# Shaping a nanobody interface against HI_1627

The target is HI_1627, a RutC family protein from Haemophilus influenzae, and the binder is a nanobody of 125 residues.

Target sequence: MTIQRILPSARLSEVSIHNNLAYFAGQVPELTIEQNAYEQTKEVLGLIDKLLAKIGSNKSNILTAQIFLADMKDYAQLNQAWDEWVDHVSPPSRATVEAKLADPHWKVEIVIIATC

Starting nanobody: EVQLLESGGGEVQPGGSLRLSCAASGFDFDDNNMSWYRQAPGKQREWVSTILFVGLTDYAESVKGRFTISRDNAKNTLYLQMSSLRAEDTAVYYCAKMERIRGVPIESEKLVDYWGQGTLVTVKP

Here is the predicted structure of the unmutated complex.
């Protein structure tokens, strides 16, 4: 079957879909780049919600979330935003690691795979 | 072909209100970030506001609390509701279709893919 590309640009597609699995580009803040990790995570999770809705899915259908933090001291702020957002009945698998991100203003980047 | 057609400009008294519209065609409107810019006579064009395709918004400090950006994806139309207008708001207002480039600040003209033709707003002294 062909791969469906959602919101493609020159360098990436925001979502690639094959066999009812949706692979998301890493989501990063666009507006909250000067704010703390809590605010940046809220924006990133909002972007994820909108992209899920665009492909007819939702947060309960997320299989896994790979979270990258620029600084692990932000783990508590990440979790504050996450715990306010996540479907506590159907939480995804999750891993959180520290990594130097491509822009020094980004405190968080999240990559998900979801069913659709 | 991409077209952005602004309307709703005109003369207004200080403290007054106007609503600008931008009719968009030639692209998938609901998939794109959209912005308003303005250019006063003799000045550089400046960012006014952006609405992301996900619906989040941000504003230049000079217009926060007075201007509201919105979009109607069913009508392919971007709006700018302007209130408490001041003489310094006098400018040509431009609708812009934005690219999404990771790492570029949202107010940067580097993100502008296409410009509208502009609509003039004049706030009388």
């Amino acid at each position: 079957m062909t791969i469906q590309r959602i919101l493609p640009s020159a360098r990436l597609s925001e979502v690639s879909i094959h066999n009812n699995l949706a692979y998301f580009a890493g989501q990063v803040p666009e507006l909250t780049i000067e704010q703390n990790a809590y605010e940046q995570t809220k924006e990133v999770l909002g972007l994820i919600d909108k992209l899920l809705a665009k492909i007819g899915s939702n947060k309960s259908n997320i299989l896994t979330a790979q979270i990258f933090l620029a600084d692990m001291k932000d783990y508590a702020q990440l979790n504050q935003a996450w715990d306010e957002w996540v479907d506590h009945v159907s939480p995804p698998s999750r891993a959180t690691v520290e990594a130097k991100l491509a822009d020094p203003h980004w405190k968080v980047e999240i990559v998900i795979i979801a069913t659709c | 072909e991409v077209q952005l057609l602004e309307s709703g400009g005109g003369e207004v008294q200080p403290g007054g209100s106007l609503r600008l519209s931008c009719a968009a065609s030639g692209f998938d409107f609901d998939d794109n970030n959209m912005s308003w810019y303005r250019q006063a006579p003799g000045k550089q064009r400046e960012w006014v506001s952006t609405i992301l395709f996900v619906g989040l918004t941000d504003y230049a400090e000079s217009v926060k609390g007075r201007f509201t950006i919105s979009r109607d994806n069913a009508k392919n139309t971007l709006y700018l509701q302007m209130s408490s207008l001041r003489a310094e708001d006098t400018a040509v207002y431009y609708c812009a279709k934005m690219e999404r480039i990771r790492g570029v600040p949202i107010e940067s003209e580097k993100l502008v893919d296409y410009w509208g033709q502009g609509t003039l707003v004049t706030v009388k002294p």

Residues are numbered sequentially along each chain, without an antibody numbering scheme. The site on the target includes a helical face (E43, G46, L47, K50 and K54), the strand residue E14, and loop residues such as L7, L12, A25 through T32, and W106.

Every structure and outcome here reflects how a prediction model sees the interface, and none comes from a laboratory measurement. Each step mutates the best design so far, called the parent, and is judged against it.

## Step 1: F53M

Problem: What happens when methionine replaces the aromatic F53 in the binder's CDR2?

Solution: F53M is predicted to strengthen binding and becomes the parent. Phenylalanine rests against target L7 and L51, whereas methionine lies against target K50, which binder V54 releases. Binder D28 also gains a salt bridge to target K54, and binder I101 reaches target E30. The flexible side chain may let the loops settle more favorably.

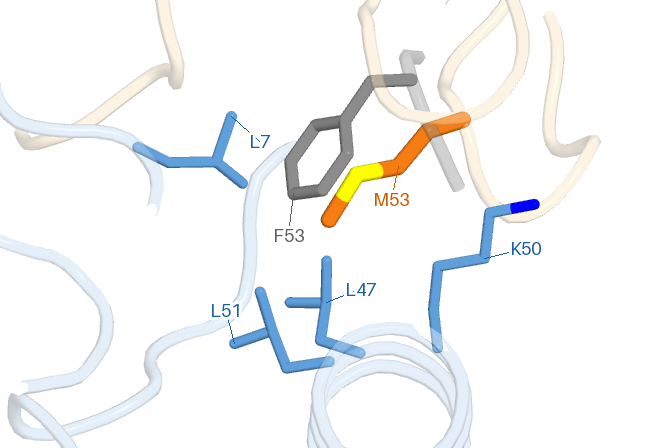
F53M beside target L7, L47, K50 and L51, with the old side chain in gray, the new one in orange and target residues in blue. Each close-up shows one of several predicted models, with close polar atoms joined by dashes; the text counts only contacts that most of the models share.

## Step 2: L52T/V54I

Problem: How does CDR2 respond to a smaller, polar residue at 52 and a slightly larger one at 54?

Solution: L52T/V54I far outperforms the parent in silico and is carried forward. Threonine keeps leucine's contact with target L31. Where valine meets only target L47, isoleucine spreads across E43, G46, L47 and K50. Binder I101 and I106 lose their contacts with target E30 and L31, respectively. Fuller coverage of the helix is a plausible cause of the gain, but neither mutation is tested alone.

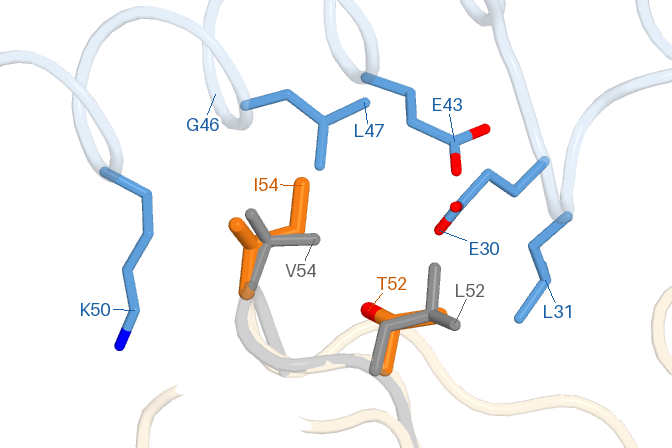
L52T/V54I with target E30, L31, E43, G46, L47 and K50.

## Step 3: N33R

Problem: What does a long, positively charged arginine do in place of CDR1's N33?

Solution: The predicted effect of N33R is negative, so the parent stays. Asparagine's hydrogen bond to target E30 becomes a salt bridge with added packing. Other contacts appear too, while binder L56 leaves target L31. These changes do not clearly explain the decline, and they show that a new salt bridge need not improve a design.

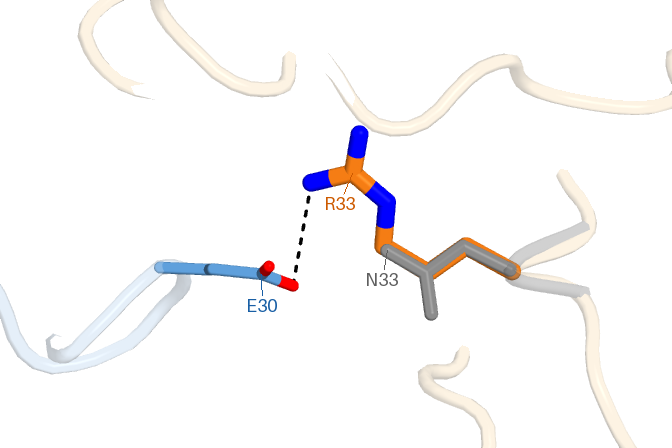
N33R next to target E30.

## Step 4: D58K

Problem: Does reversing the charge at binder position 58, in CDR2, make a difference?

Solution: D58K is predicted to strengthen binding slightly, and it joins the parent. Aspartate and lysine both touch target L31, so the contacts offer no explanation. A positive charge may simply be more comfortable near this acidic part of the target.

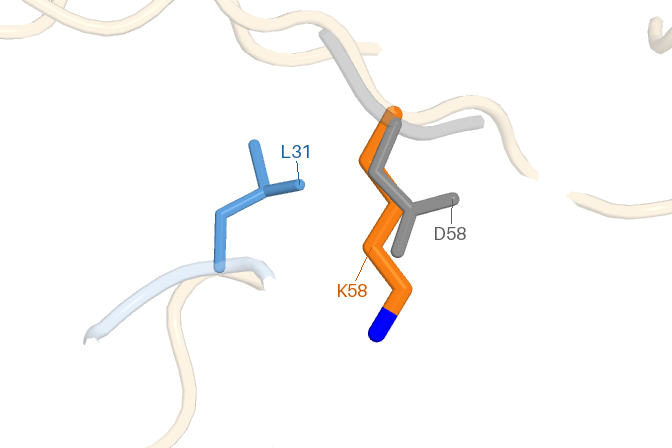
D58K alongside target L31.

## Step 5: L56A

Problem: What follows from trimming the binder's L56 to alanine?

Solution: L56A underperforms in silico and is set aside. Leucine spans target L31 and E43, while alanine reaches only L31. Binder I54 also loses target E43, although binder I106 picks up target L31. Reduced packing on the helix may be the cost in this particular variant.

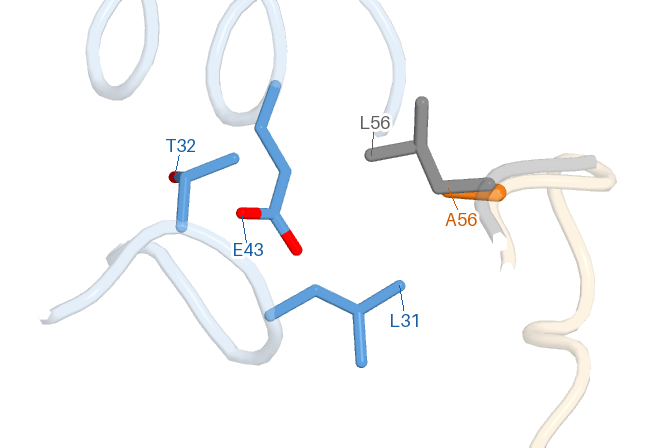
L56A with target L31, T32 and E43.

## Step 6: I54W

Problem: How does tryptophan, the largest side chain, fare at binder position 54?

Solution: I54W is predicted to weaken binding greatly, and isoleucine stays. Tryptophan keeps target L47 and K50 but trades E43 and G46 for L7 and L51, adding a backbone hydrogen bond to K50. In CDR1, binder D30 and N33 lose their hydrogen bonds to target K50 and E30, and binder D31 stops packing against target K54. The bulky ring seems to shift the nanobody at its neighbors' expense.

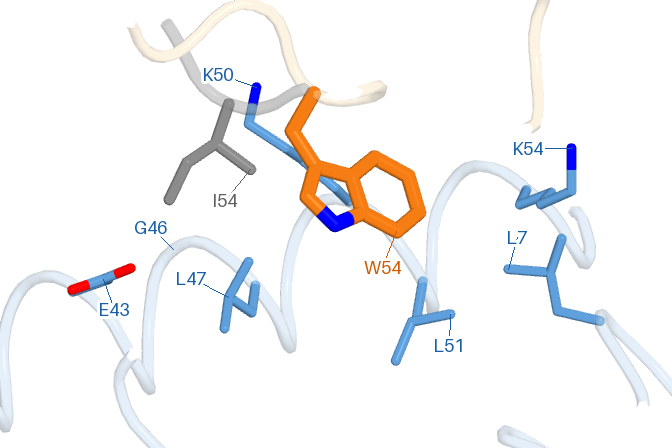
I54W among target L7, E43, G46, L47, K50, L51 and K54.

## Step 7: I106K

Problem: What if the hydrophobic I106 in CDR3 becomes a lysine?

Solution: I106K has a strongly negative predicted effect and is not kept. Isoleucine lies against target E30; lysine instead forms a salt bridge with target E34, as does binder K58. Binder L56 loses target L31, while binder T50 gains it. The new charge pairs may draw the binder away from a better-fitting arrangement.

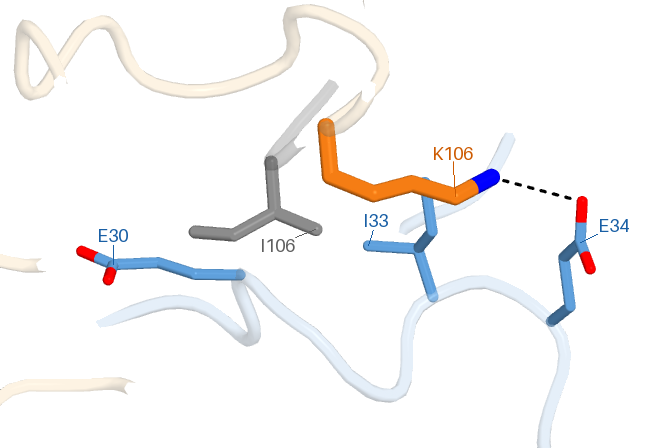
I106K near target E30, I33 and E34.

## Step 8: D28T

Problem: How much changes when neutral threonine replaces D28 in CDR1?

Solution: D28T performs about the same in silico, and the parent is retained. Aspartate forms a salt bridge with target K54, whereas threonine has no lasting contact with the target. That bridge appears dispensable, perhaps because binder D31 pairs with the same lysine.

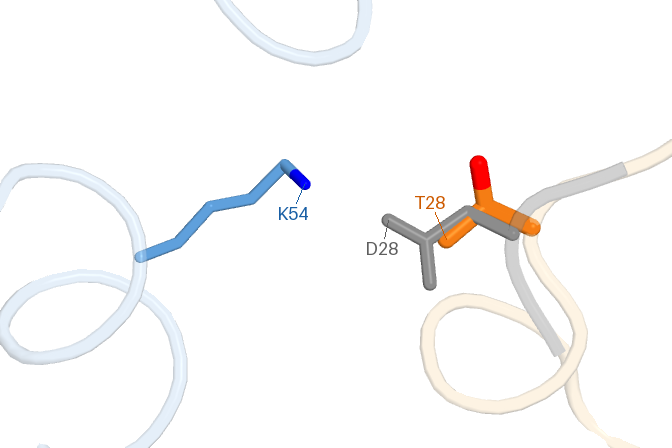
D28T and target K54.

## Step 9: I54Q

Problem: What does a polar, flexible glutamine do at binder position 54?

Solution: Binding is predicted to weaken with I54Q, so it is dropped. Of isoleucine's partners on the target helix, glutamine keeps L47 and gives up E43, G46 and K50. Binder D30 loses its backbone hydrogen bond to target K50, and binder L56 leaves target L31. This patch probably suits a compact, nonpolar side chain better than an amide.

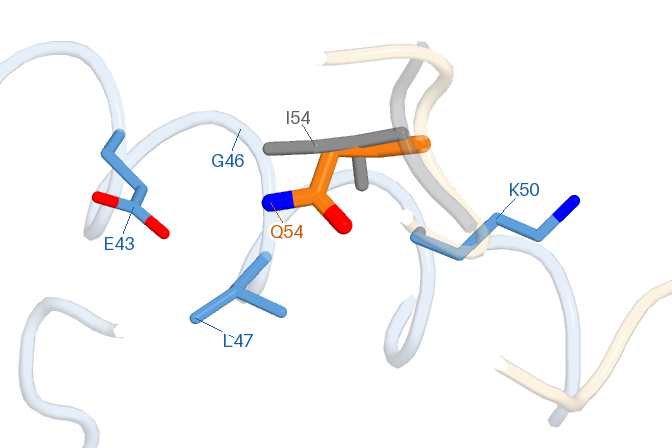
I54Q against target E43, G46, L47 and K50.

## Step 10: D30E/R102I

Problem: What comes of lengthening an acidic CDR1 residue while swapping a CDR3 arginine for isoleucine?

Solution: D30E/R102I underperforms by a wide margin in silico and is discarded. Binder position 30 keeps its backbone hydrogen bond to target K50. Binder R102 lies against target L12 and W106, forms a salt bridge with E14 and hydrogen bonds to the G26 backbone; isoleucine retains only W106. Binder M53 also loses target K50. Removing the arginine is the likelier cause, though the pair cannot establish that.

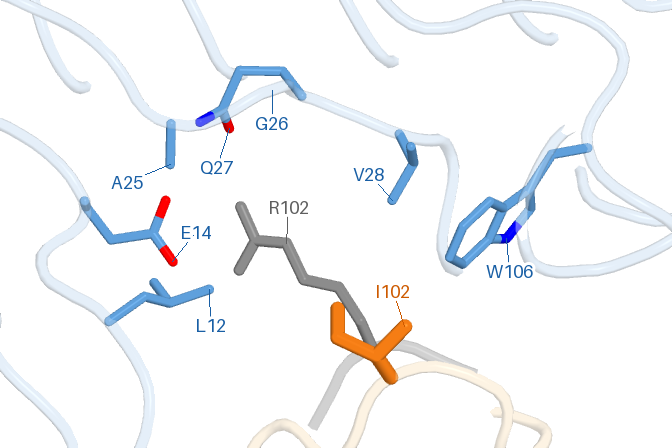
R102I with target L12, E14, A25, G26, Q27, V28 and W106.

## Step 11: T52Y

Problem: Tyrosine carries its hydroxyl on a large ring, so how does it compare with the binder's T52?

Solution: The predicted effect of T52Y is large and negative, leaving threonine in place. Threonine touches only target L31, while tyrosine packs against target E30 and L31 and hydrogen bonds to their backbones. Binder R100 and R102 gain contacts too, but binder N33 loses its hydrogen bond to target E30. Crowding is possible, although the contacts alone do not account for so large a drop.

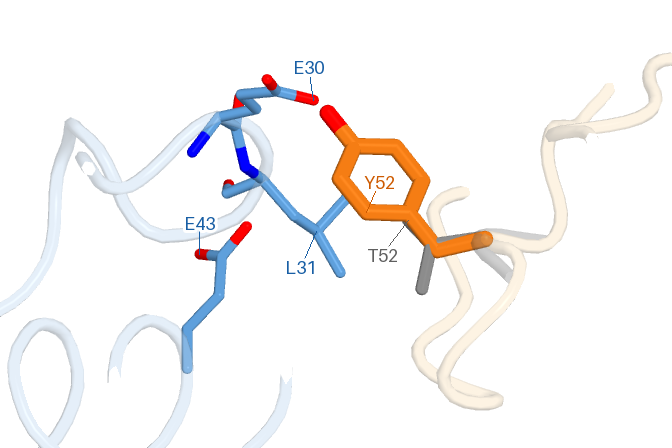
T52Y beside target E30, L31 and E43.

## Step 12: L56W/R102D

Problem: How does the binder respond to tryptophan at 56 together with a charge reversal at 102?

Solution: L56W/R102D is predicted to weaken binding severely and goes no further. In the parent, L56 touches target L31 and E43, and R102 engages the region around target E14. The variant cannot be placed reliably on the target, so its contacts are unknown. Repulsion between aspartate and target E14 is plausible, but the tryptophan could also contribute.

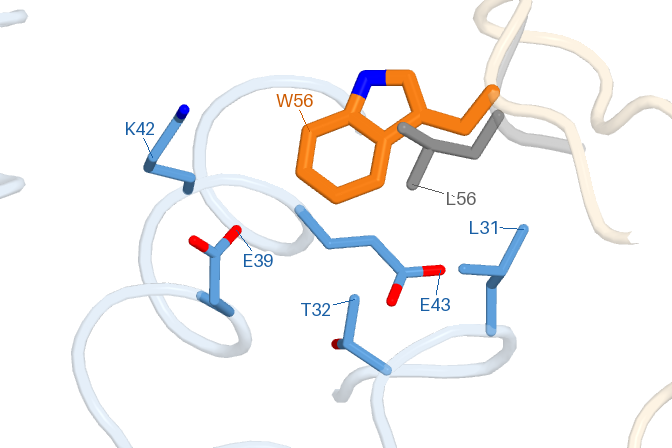
L56W with target L31, T32, E39, K42 and E43.

## Step 13: D28T/E107N

Problem: What is the effect of removing a negative charge from both CDR1 and CDR3?

Solution: D28T/E107N leaves predicted binding essentially unchanged, and the parent stands. Binder position 28 again gives up its salt bridge to target K54. At binder position 107, neither glutamate nor asparagine holds a consistent contact, suggesting that this side chain matters little to the interface.

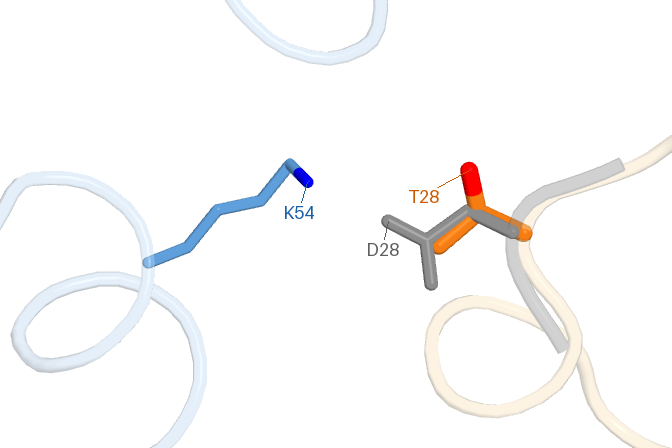
D28T shown with target K54.

## Step 14: I54F

Problem: How does phenylalanine, nonpolar and smaller than tryptophan, behave at binder position 54?

Solution: In silico, I54F underperforms heavily and is rejected. The ring contacts target L47, K50 and L51, and the residue gains a backbone hydrogen bond to K50, but isoleucine's contacts with E43 and G46 vanish. Binder D30, D31 and N33 suffer the same losses as with tryptophan. The repeated pattern suggests that shape matters here as well as hydrophobicity.

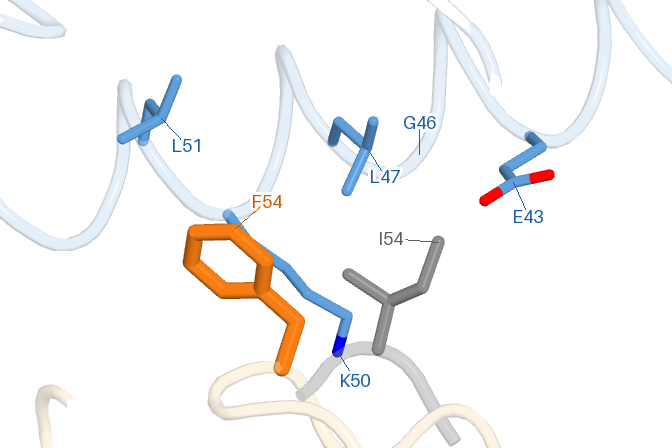
I54F among target E43, G46, L47, K50 and L51.

## Step 15: R100N

Problem: What happens when R100 in CDR3 becomes a short, neutral asparagine?

Solution: R100N is predicted to weaken binding sharply, so arginine remains. Arginine forms salt bridges with target E14 and E30 and also lies against E30, which asparagine merely grazes. Binder I106 gains target L31, evidently without compensating. This single mutation suggests that reach and positive charge matter between the two target glutamates.

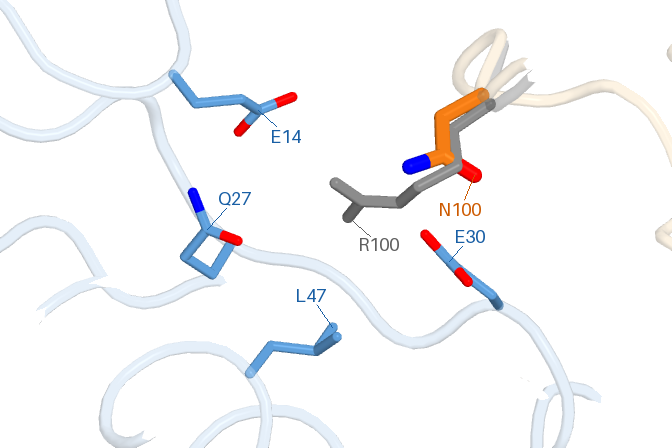
R100N with target E14, Q27, E30 and L47.

## Step 16: L56G/I106V

Problem: What results from removing the binder's side chain at 56 and shortening the one at 106?

Solution: The predicted effect of L56G/I106V is roughly neutral, and the parent is unchanged. Glycine loses target E43 and only brushes L31, and binder M53 leaves target K50. Valine keeps target E30 and adds L31, while binder P105 meets target I33. Since L56A alone underperforms, the CDR3 contacts may be compensating, or glycine may let the loop adjust in a way alanine cannot.

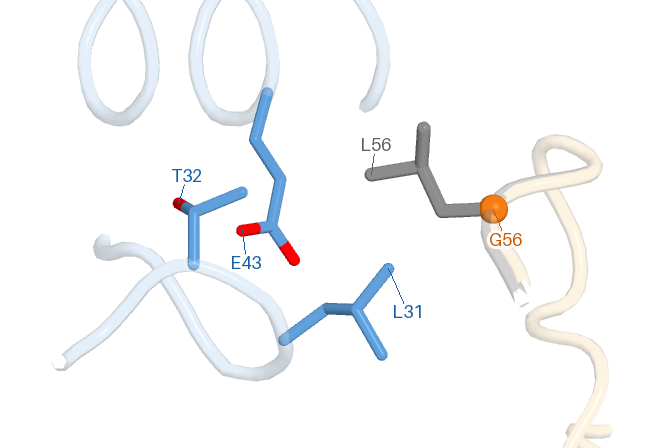
L56G near target L31, T32 and E43.

## Step 17: F29I

Problem: Does it matter whether CDR1 position 29 holds phenylalanine or isoleucine?

Solution: F29I roughly matches the parent in silico and is not adopted. Neither side chain makes sustained contact with the target. Elsewhere, binder M53 gains packing with target L47 and a backbone hydrogen bond to K50, while binder D31 loses target L7 and binder R71 approaches the like-charged target K50. These indirect changes may cancel out.

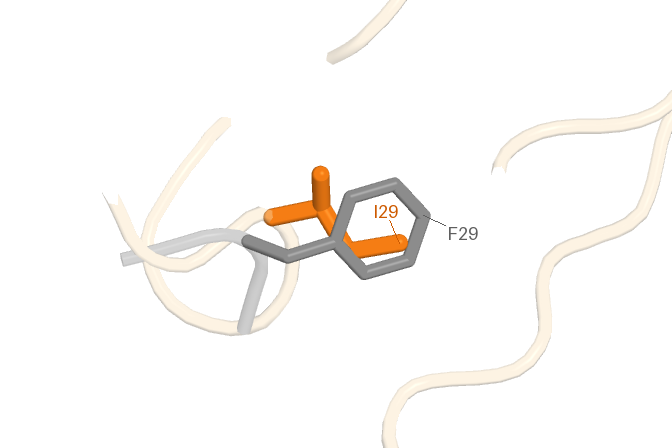
F29I, with no target residue near enough to be drawn.

## The best design and what the target favors

The best design is the parent established in step 4, carrying L52T/F53M/V54I/D58K. It far outperforms the starting nanobody in silico, and its interface is predicted with confidence.

Final nanobody: EVQLLESGGGEVQPGGSLRLSCAASGFDFDDNNMSWYRQAPGKQREWVSTITMIGLTKYAESVKGRFTISRDNAKNTLYLQMSSLRAEDTAVYYCAKMERIRGVPIESEKLVDYWGQGTLVTVKP

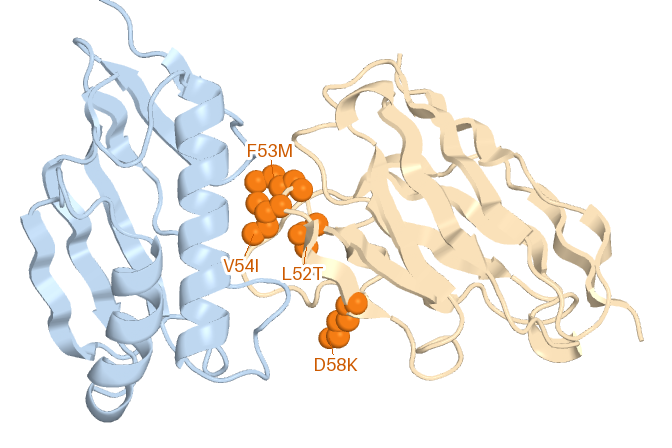
The whole final complex, with the target in pale blue, the binder in pale orange and side chains that differ from the start as orange spheres.

In CDR3, the predictions favor long, positive side chains facing the target's glutamates. Binder R100 bridges target E14 and E30, while binder R102 joins target E14 to L12, G26 and W106. The case for R100 is direct, whereas that for R102 rests on paired mutations. Binder position 106, beside target E30, does better with a branched hydrophobic residue than with lysine.

In CDR2, they favor isoleucine at 54 against the target helix, along with threonine at 52, methionine at 53 and, slightly, lysine at 58. Leucine is a sound choice at 56, although glycine is tolerated alongside I106V. In CDR1, asparagine is preferred to arginine at 33, while positions 28 and 29 accept the substitutions tried.

The changes to avoid, by these predictions, are aromatic bulk at binder positions 52 and 54, glutamine at 54, and loss of the CDR3 arginines. An added salt bridge or hydrogen bond is worth judging together with the contacts it displaces.